The target is tRNA (guanine-N(7)-)-methyltransferase from Alphaproteobacteria.

Target sequence: MLTKKGQLVQNTKLHGRKKTRSSGKENQRIIRDIFPNYKLKLEDIQVDLMKKNMIELEIGFGFGEHILHQAVTNPNNSFIGAEPFLGGIISLSKKIDERKLSNIKIYNGNAIDVVDTLEKNTLNKIYILFPDPWPKKRHHKRRLISRYNLDKFSNVLKKGGQLFIATDHEEYQYWILGIMSNRSDFRWICSSCDDFKSKPYEYPETKYEKKAILAGRRPVYLNFEKN

Starting nanobody, numbered sequentially along the chain: QVQLVESGGGLVQAGGSLRLSCAASGSVFNIFLMGWYRQAPGKQRELVAAIFSDGTTLYADSVKGRFTISRDNAKNTVYLQMNSLKPGDTAVYYCNLVMPEGKYFVQYWGQGTQVTVSS

Predicted complex (target, then binder):
């Protein structure tokens, strides 16, 4: 199967029917000149987090709409965003720099690398918004929400820290509920009787979420607290 | 105190049907969801089906089209109609109830009812 060359690119194919994006040089400039100012280096993670009080991680931030909003509205909180998609790195780096934010660090890669590097009881909150559901049964081992990964999330979350998950995929809702019901290290937070189908007021609408609703899918929002 | 009582389990031949019932009693209010889990020997409990307060349902892929969850709100009772049963459906089936208690959703579990599907 042909994949895009070692970079994540928004184009669906690399063939003669699509033009090269007009922002190719701008993208290279952002990667070279802007992203390094906000890049999280795993070897520096303890120094970068020194004396930080409220540390939050977004896993798979996409284009960065949510983490950007959180960083703007919560300037005293520190944010780590992990995203393997280079288009997302470019997008978020540009927006952070335009606003001169100092409370976000970006990791271009698998968020589990960040989680494995963090000391236990470090994070106040983890956000997992619309993770890939991997709907084919043979791919379920690729799912981010797994027993192994939940053990890792539990380890790096402080007592009272939160794990927030959003999904619009019905079978993945079943998967998440099934896994979480067997755990004693998380409690399911209730803010109202309709809680899991209502987006918390403090969270922005994202492009993905808007597309899901317009397509007739029903997002759910699950908030858990580490014991 | 919340008490969950399951009934309707038993032995059935492959291709057969069973209907499970679970009645909730005690300090039951504002039920958020009721559901069924099952546990085969040596395995973790898995969610089979759930029905939420707004009538929304969820099913395991392995039971979609064969099992139907329903609820009688007046009796605080949930049902699981199990059709086209397979030997792989053999398990102890547990009723689950989730309701708000203060800051959290709290789970309650029944004692379980055995379902055995003979080939």
């Amino acid at each position: 199967m042909l994949t895009k060359k070692g970079q994540l690119v928004q184009n669906t194919k690399l063939h003669g029917r699509k033009k090269t994006r007009s922002s190719g040089k701008e993208n290279q400039r952002i990667i070279r000149d802007i992203f390094p100012n906000y890049k999280l280096k795993l070897e520096d993670i303890q120094v970068d987090l020194m004396k930080k009080n409220m540390i939050e991680l977004e896993i798979g931030f996409g284009f960065g709409e949510h983490i950007l909003h959180q960083a703007v509205t919560n300037p005293n909180n520190s944010f780590i965003g992990a995203e393997p998609f280079l288009g997302g790195i470019i997008s978020l780096s540009k927006k952070i720099d335009e606003r001169k934010l100092s409370n976000i660090k970006i990791y271009n890669g698998n968020a589990i690398d960040v989680v494995d590097t963090l000391e236990k009881n470090t994070l106040n909150k983890i956000y997992i918004l619309f993770p890939d559901p991997w709907p084919k049964k043979r791919h379920h081992k690729r799912r981010l929400i797994s027993r192994y990964n939940l053990d890792k999330f539990s380890n790096v979350l402080k007592k009272g820290g939160q794990l927030f998950i959003a999904t619009d995929h019905e079978e993945y809702q079943y998967w998440i509920l099934g896994i979480m019901s067997n755990r004693s290290d998380f409690r399911w937070i209730c803010s109202s009787c309709d809680d899991f189908k209502s987006k918390p007021y403090e969270y922005p609408e994202t492009k993905y979420e808007k597309k899901a609703i317009l397509a007739g899918r029903r997002p759910v929002y699950l908030n858990f607290e580490k014991n | 105190q919340v008490q969950l009582v399951e009934s309707g389990g038993g032995l059935v031949q492959a291709g057969g049907s069973l209907r499970l019932s679970c009645a909730a009693s005690g300090s039951v209010f504002n039920i958020f969801l009721m559901g069924w889990y099952r546990q085969a020997p040596g395995k973790q409990r898995e969610l089979v089906a759930a029905i939420f307060s707004d009538g929304t349902t969820l099913y395991a892929d392995s039971v979609k089209g064969r099992f139907t969850i329903s609820r009688d709100n007046a009796k605080n009772t949930v049902y699981l109609q199990m059709n086209s049963l397979k030997p792989g459906d053999t398990a102890v089936y547990y009723c689950n109830l989730v309701m708000p208690e203060g800051k959290y959703f709290v789970q309650y579990w029944g004692q379980g009812t055995q379902v055995t599907v003979s080939s």

All structures and binding effects here come from computation, not measurement.

What happens when the starting nanobody takes F52W in CDR2 and F105N in CDR3?

Result: it is a better predicted binder and becomes the parent sequence. F52 meets only the target's F196, whereas the larger tryptophan also reaches L177 and W188, probably filling this hydrophobic patch more fully. N105 keeps the backbone hydrogen bond to target W188 and adds one to the backbone of I189. Either mutation could account for the gain.

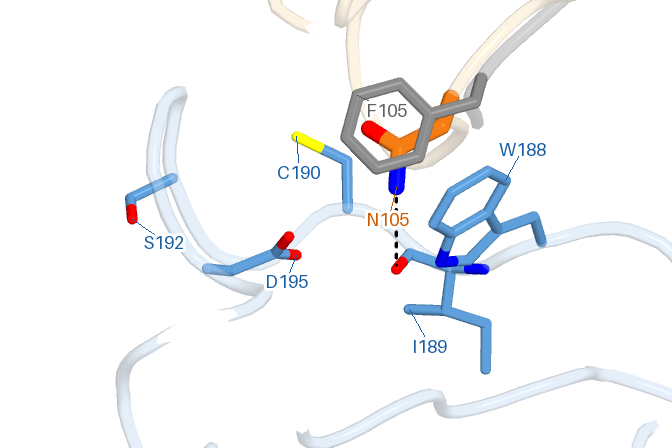
F105N beside target W188, I189 and C190, with the old side chain gray, the new one orange and target residues blue. Only one of the repeated predictions is pictured each time, with dashes for its possible hydrogen bonds; the discussion ignores those that don't recur across predictions.

How does the parent sequence respond to F32V in CDR1 and M99Q in CDR3?

Result: the pair is predicted to be advantageous, and both mutations carry forward. The smaller V32 stays against target W188 and trades F196 for C193. Position 99 has no steady contact before or after. Binder P100 gains target S192, while binder D54 loses its salt bridge to K197, so the contacts offer no single explanation.

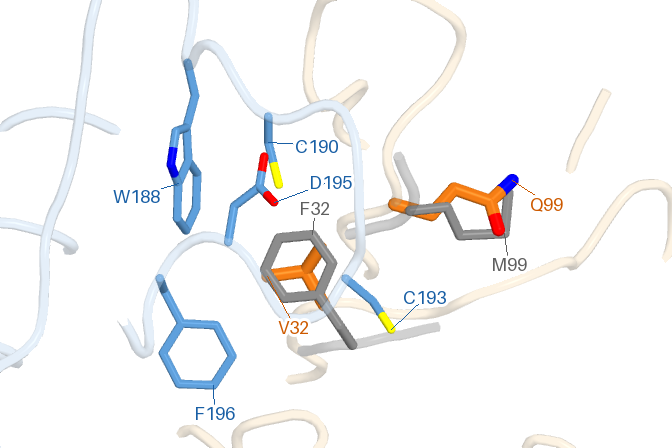
F32V and M99Q, shown with target W188, C193 and F196.

What do S53G in CDR2 and K103M in CDR3 do?

Result: they are predicted to be tolerated, with no gain, and the parent sequence stays. Glycine gives up a hydrogen bond to the backbone of target C193. Methionine loses the salt bridge to target E225 but keeps the backbone bond to C190. Gains elsewhere, including binder D54's restored bridge to target K197, may compensate.

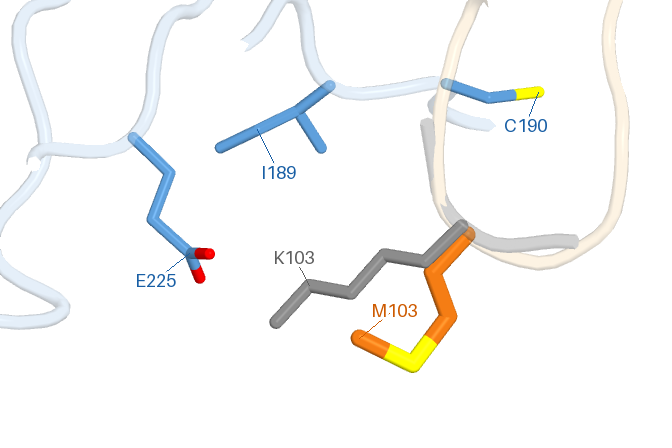
K103M near target I189, C190 and E225.

What if V32F and N105F restore two of the starting phenylalanines?

Result: this is a far poorer predicted binder and is set aside. Both rings meet target W188, but binder W52 loses its contact there, and binder L47 loses a backbone hydrogen bond to target Y174. The added rings may crowd W52 out, though this round cannot separate their effects.

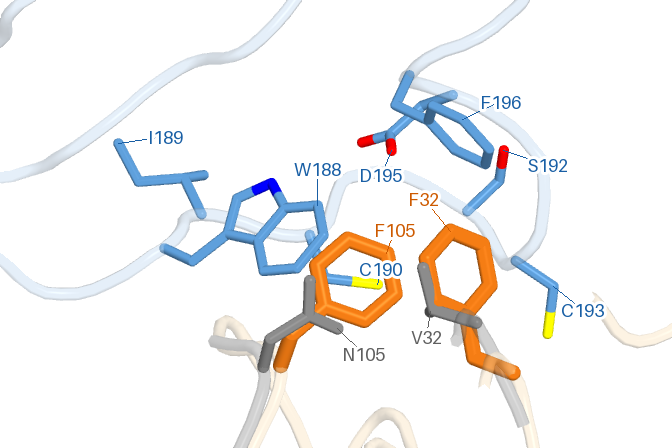
N105F and V32F around target W188, I189, C190 and F196.

How do L33A in CDR1 and Y104M in CDR3 fare?

Result: they are predicted to be severely damaging and are dropped. The nanobody can no longer be placed reliably on the target. In the parent sequence, L33 only grazes target L177, while Y104 lies against target R187, I189 and E225 and hydrogen-bonds to both charged residues. Losing the tyrosine seems the likelier cause, but L33A may contribute.

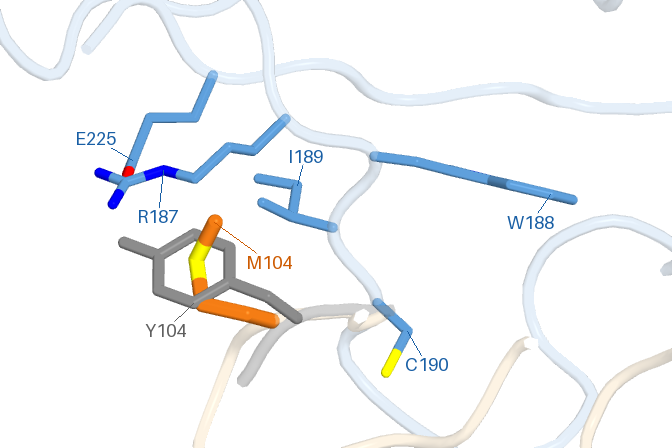
Y104M with target R187, I189 and E225.

What does P100L do in CDR3?

Result: it gives a poorer predicted binder, so proline stays. P100 rests along the target loop from C190 to C193. Leucine misses S191 in that loop, and binder N105 loses target C190. Proline's rigid ring may hold CDR3 in a shape that matches this surface.

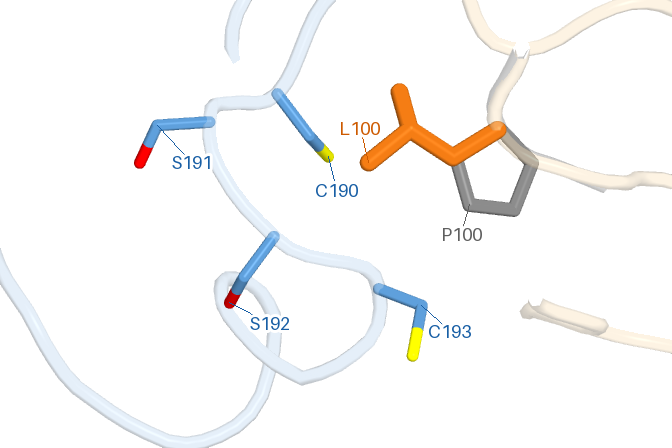
P100L beside target C190, S191, S192 and C193.

How does T56S in CDR2 compare with the parent sequence?

Result: the mutation is predicted to be neutral and is not adopted. Serine keeps the hydrogen bond to target R218 but loses threonine's packing against it, suggesting that the methyl group adds little.

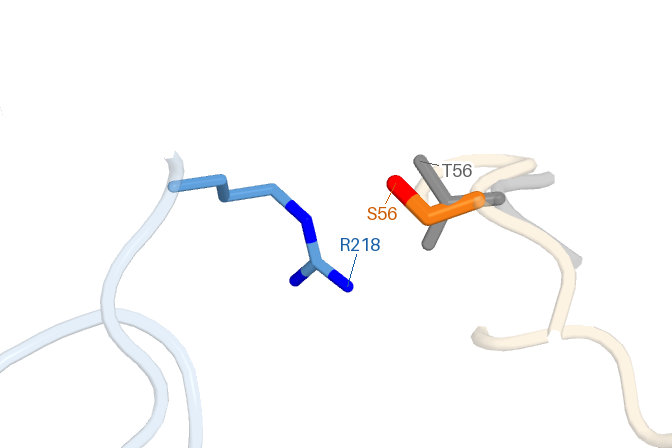
T56S beside target R218.

What follows from V32N in CDR1 and D54G in CDR2?

Result: the pair is predicted to be damaging and is left behind. Polar N32 touches target C193 and F196 but leaves W188. In the parent sequence, D54 sits against target F196 and K197 and forms a salt bridge with R218, whereas glycine makes no lasting contact. Either the hydrophobic loss or the missing charge could be responsible.

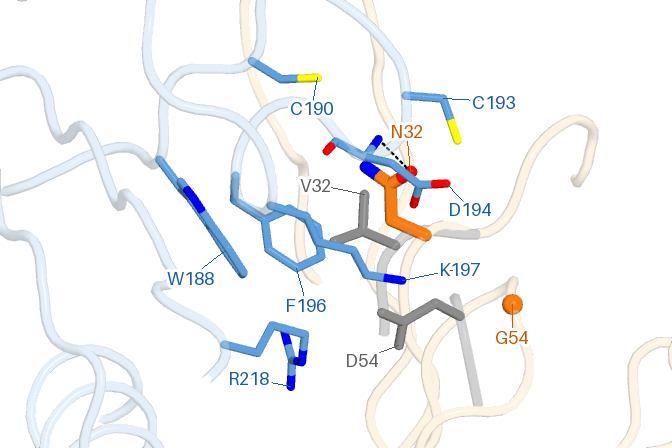
V32N and D54G with target W188, C193, F196, K197 and R218.

What happens with L58R in CDR2?

Result: the variant is a much poorer predicted binder, and leucine stays. L58 fits against E170, Q173 and Y174 on a target helix. Arginine forms a salt bridge with E170 but gives up the other residues, and the nanobody shifts, pulling its V32 off target W188 and C193. The charge pair apparently cannot repay the lost fit.

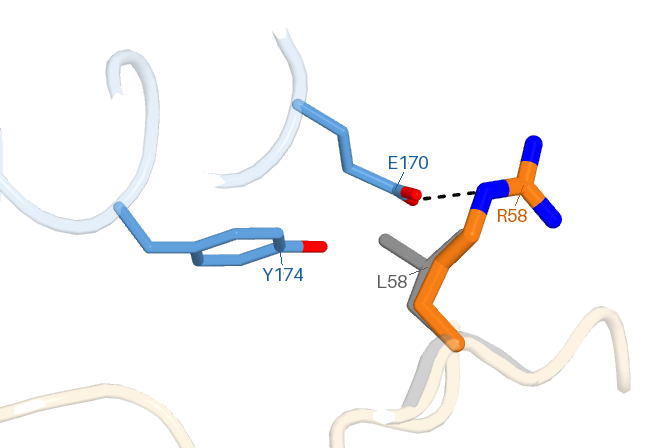
L58R near target E170 and Y174, with the old binder overlaid on the new pose.

What is the effect of L33Y in CDR1?

Result: it is predicted to be tolerated but no better, leaving the parent sequence unchanged. Where leucine only brushes target L177, tyrosine presses against L177 and W188. However, binder V32, D54 and P100 lose target C193, F196 and S192, respectively, which may cancel the benefit.

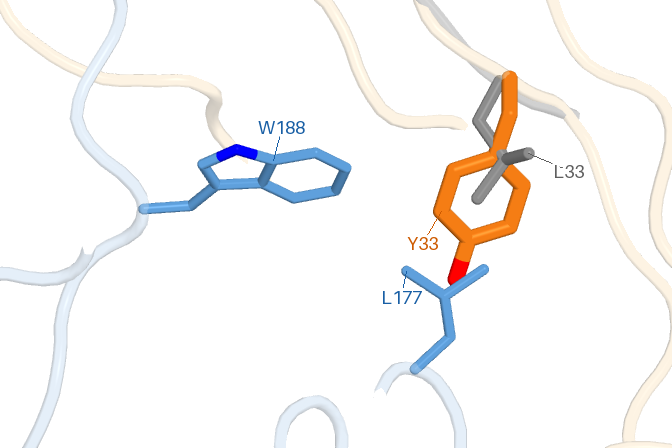
L33Y beside target L177 and W188.

How does the nanobody take Y104P in CDR3?

Result: it becomes a far poorer predicted binder, with no reliable bound arrangement, so tyrosine stays. Proline has neither the aromatic ring nor the hydroxyl that Y104 offers target R187 and E225. It may also distort the backbone between binder K103 and N105, which pair with target C190 and W188.

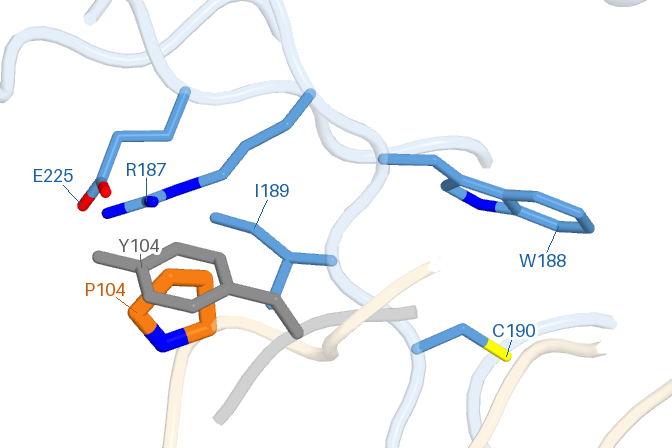
Y104P with target R187, W188, I189, C190 and E225.

What about L33P in CDR1 together with P100A in CDR3?

Result: the combination is predicted to be very damaging and is discarded. P33 has no steady contact, and A100 only skims the target loop that proline lay along. Binder V32 and W52 both lose target W188, and W52 also loses L177. A proline at 33 may disturb these neighbors, but its share of the harm is not isolated.

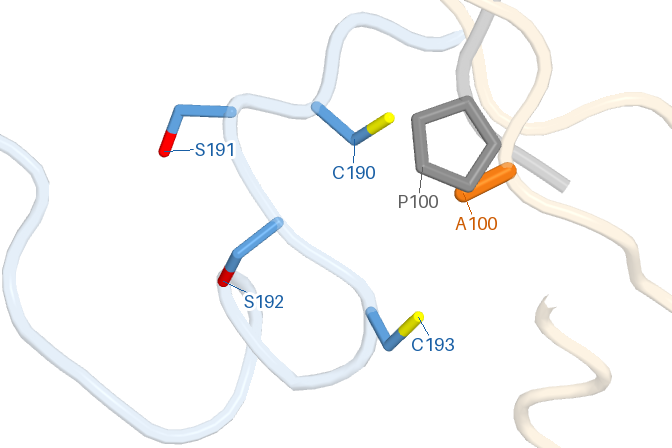
P100A beside target C190, S191, S192 and C193.

What do G102L and N105L do to CDR3?

Result: they make a much poorer predicted binder, and neither is kept. G102 lightly touches target C190 and S191, while L102 finds no stable partner. L105 retains asparagine's contacts with target W188 and C190, yet binder V32 loses W188 and binder P100 loses C190 and S192. The loop may need glycine's flexibility, a polar residue at 105, or both.

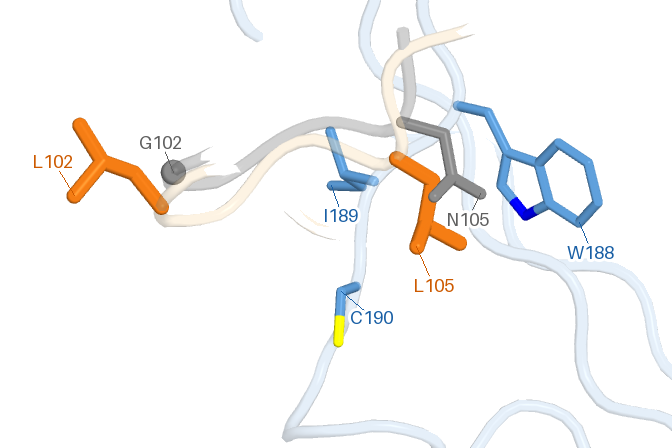
N105L and G102L near target W188, I189 and C190.

How does T56P in CDR2 fare?

Result: it is predicted to be advantageous and joins the parent sequence. Proline gives up the hydrogen bond to target R218 but still leans on that residue. Binder W52 now also reaches target R218 and V220, and binder L47 reaches G178, although V32 loses target C193 and P100 loses S192. Since serine made no difference here, the gain plausibly comes from proline shaping CDR2 and seating W52 better.

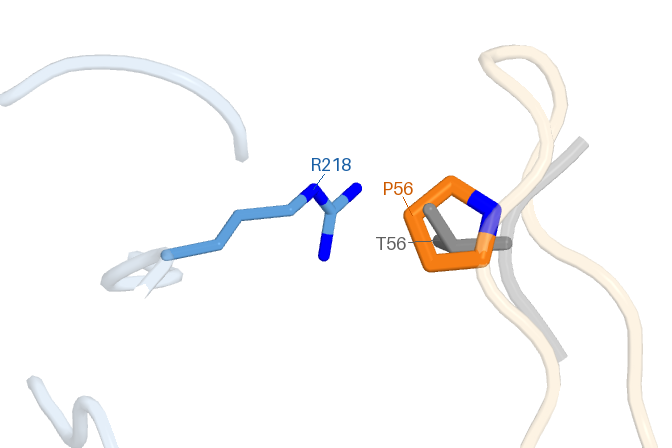
T56P beside target R218.

What comes of W52H in CDR2 and Y104F in CDR3?

Result: the pair is predicted to be strongly damaging and is not kept. The smaller histidine retains target F196 and finds Y174 and K197, but loses L177, W188, R218, V220 and the hydrogen bond to Q173. F104 preserves the ring contacts but, lacking a hydroxyl, loses the hydrogen bonds to target R187 and E225. Both losses may matter.

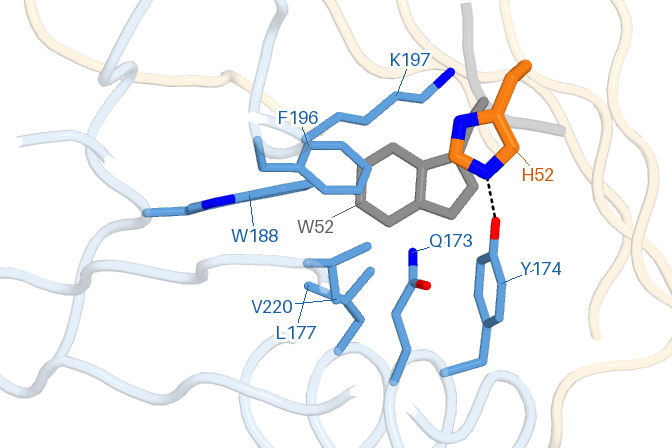
W52H among target Q173, Y174, L177, W188, F196 and V220.

What does L58F do in CDR2?

Result: it yields a far poorer predicted binder, and leucine remains. Phenylalanine keeps target Y174 but loses E170 and Q173, while binder W52 loses target V220 and its hydrogen bond to Q173. Taken with L58R, this suggests that the space beside the helix suits leucine better than larger side chains.

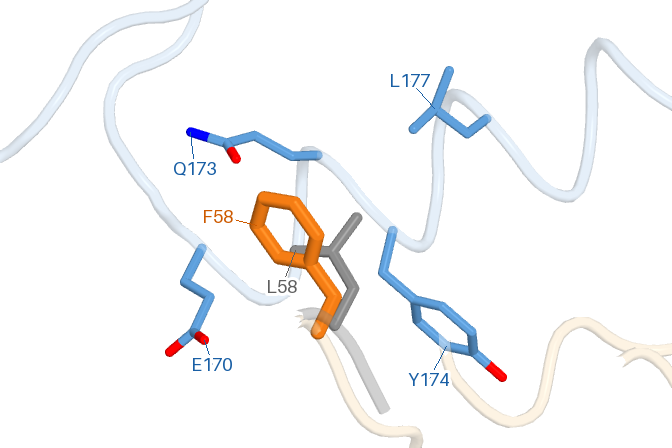
L58F with target E170, Q173, Y174 and L177.

The best design overall carries F32V, F52W, T56P, M99Q and F105N. It is a far better predicted binder than the start, with a confidently modelled interface.

Final sequence: QVQLVESGGGLVQAGGSLRLSCAASGSVFNIVLMGWYRQAPGKQRELVAAIWSDGPTLYADSVKGRFTISRDNAKNTVYLQMNSLKPGDTAVYYCNLVQPEGKYNVQYWGQGTQVTVSS

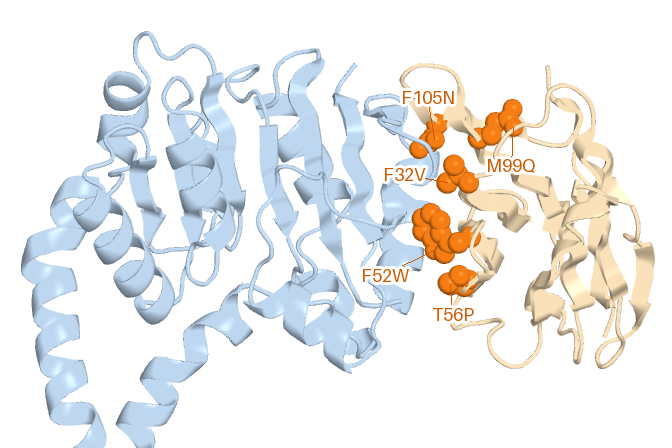
The final complex, with the target pale blue, the binder pale orange and side chains that differ from the start as orange spheres.

The predictions favor a binder that covers the target's hydrophobic patch of L177, W188, F196 and V220 with tryptophan at 52, alongside a compact valine at 32. Nearby, they favor leucine at 58 against the target helix, and proline at 56 and aspartate at 54 beside target R218. In CDR3, they favor proline at 100, tyrosine at 104 facing target R187 and E225, and backbone pairing from 103 and 105 to target C190 and W188, with glycine at 102 and asparagine at 105. The choices at 56, 58, 100 and 104 rest on single mutations, while the others are inferred from pairs.

They disfavor phenylalanines at binder positions 32 and 105 together, larger residues at 58, and the replacements tried at P100 and Y104. A new salt bridge or ring contact is not expected to help if it loosens the fit around target W188.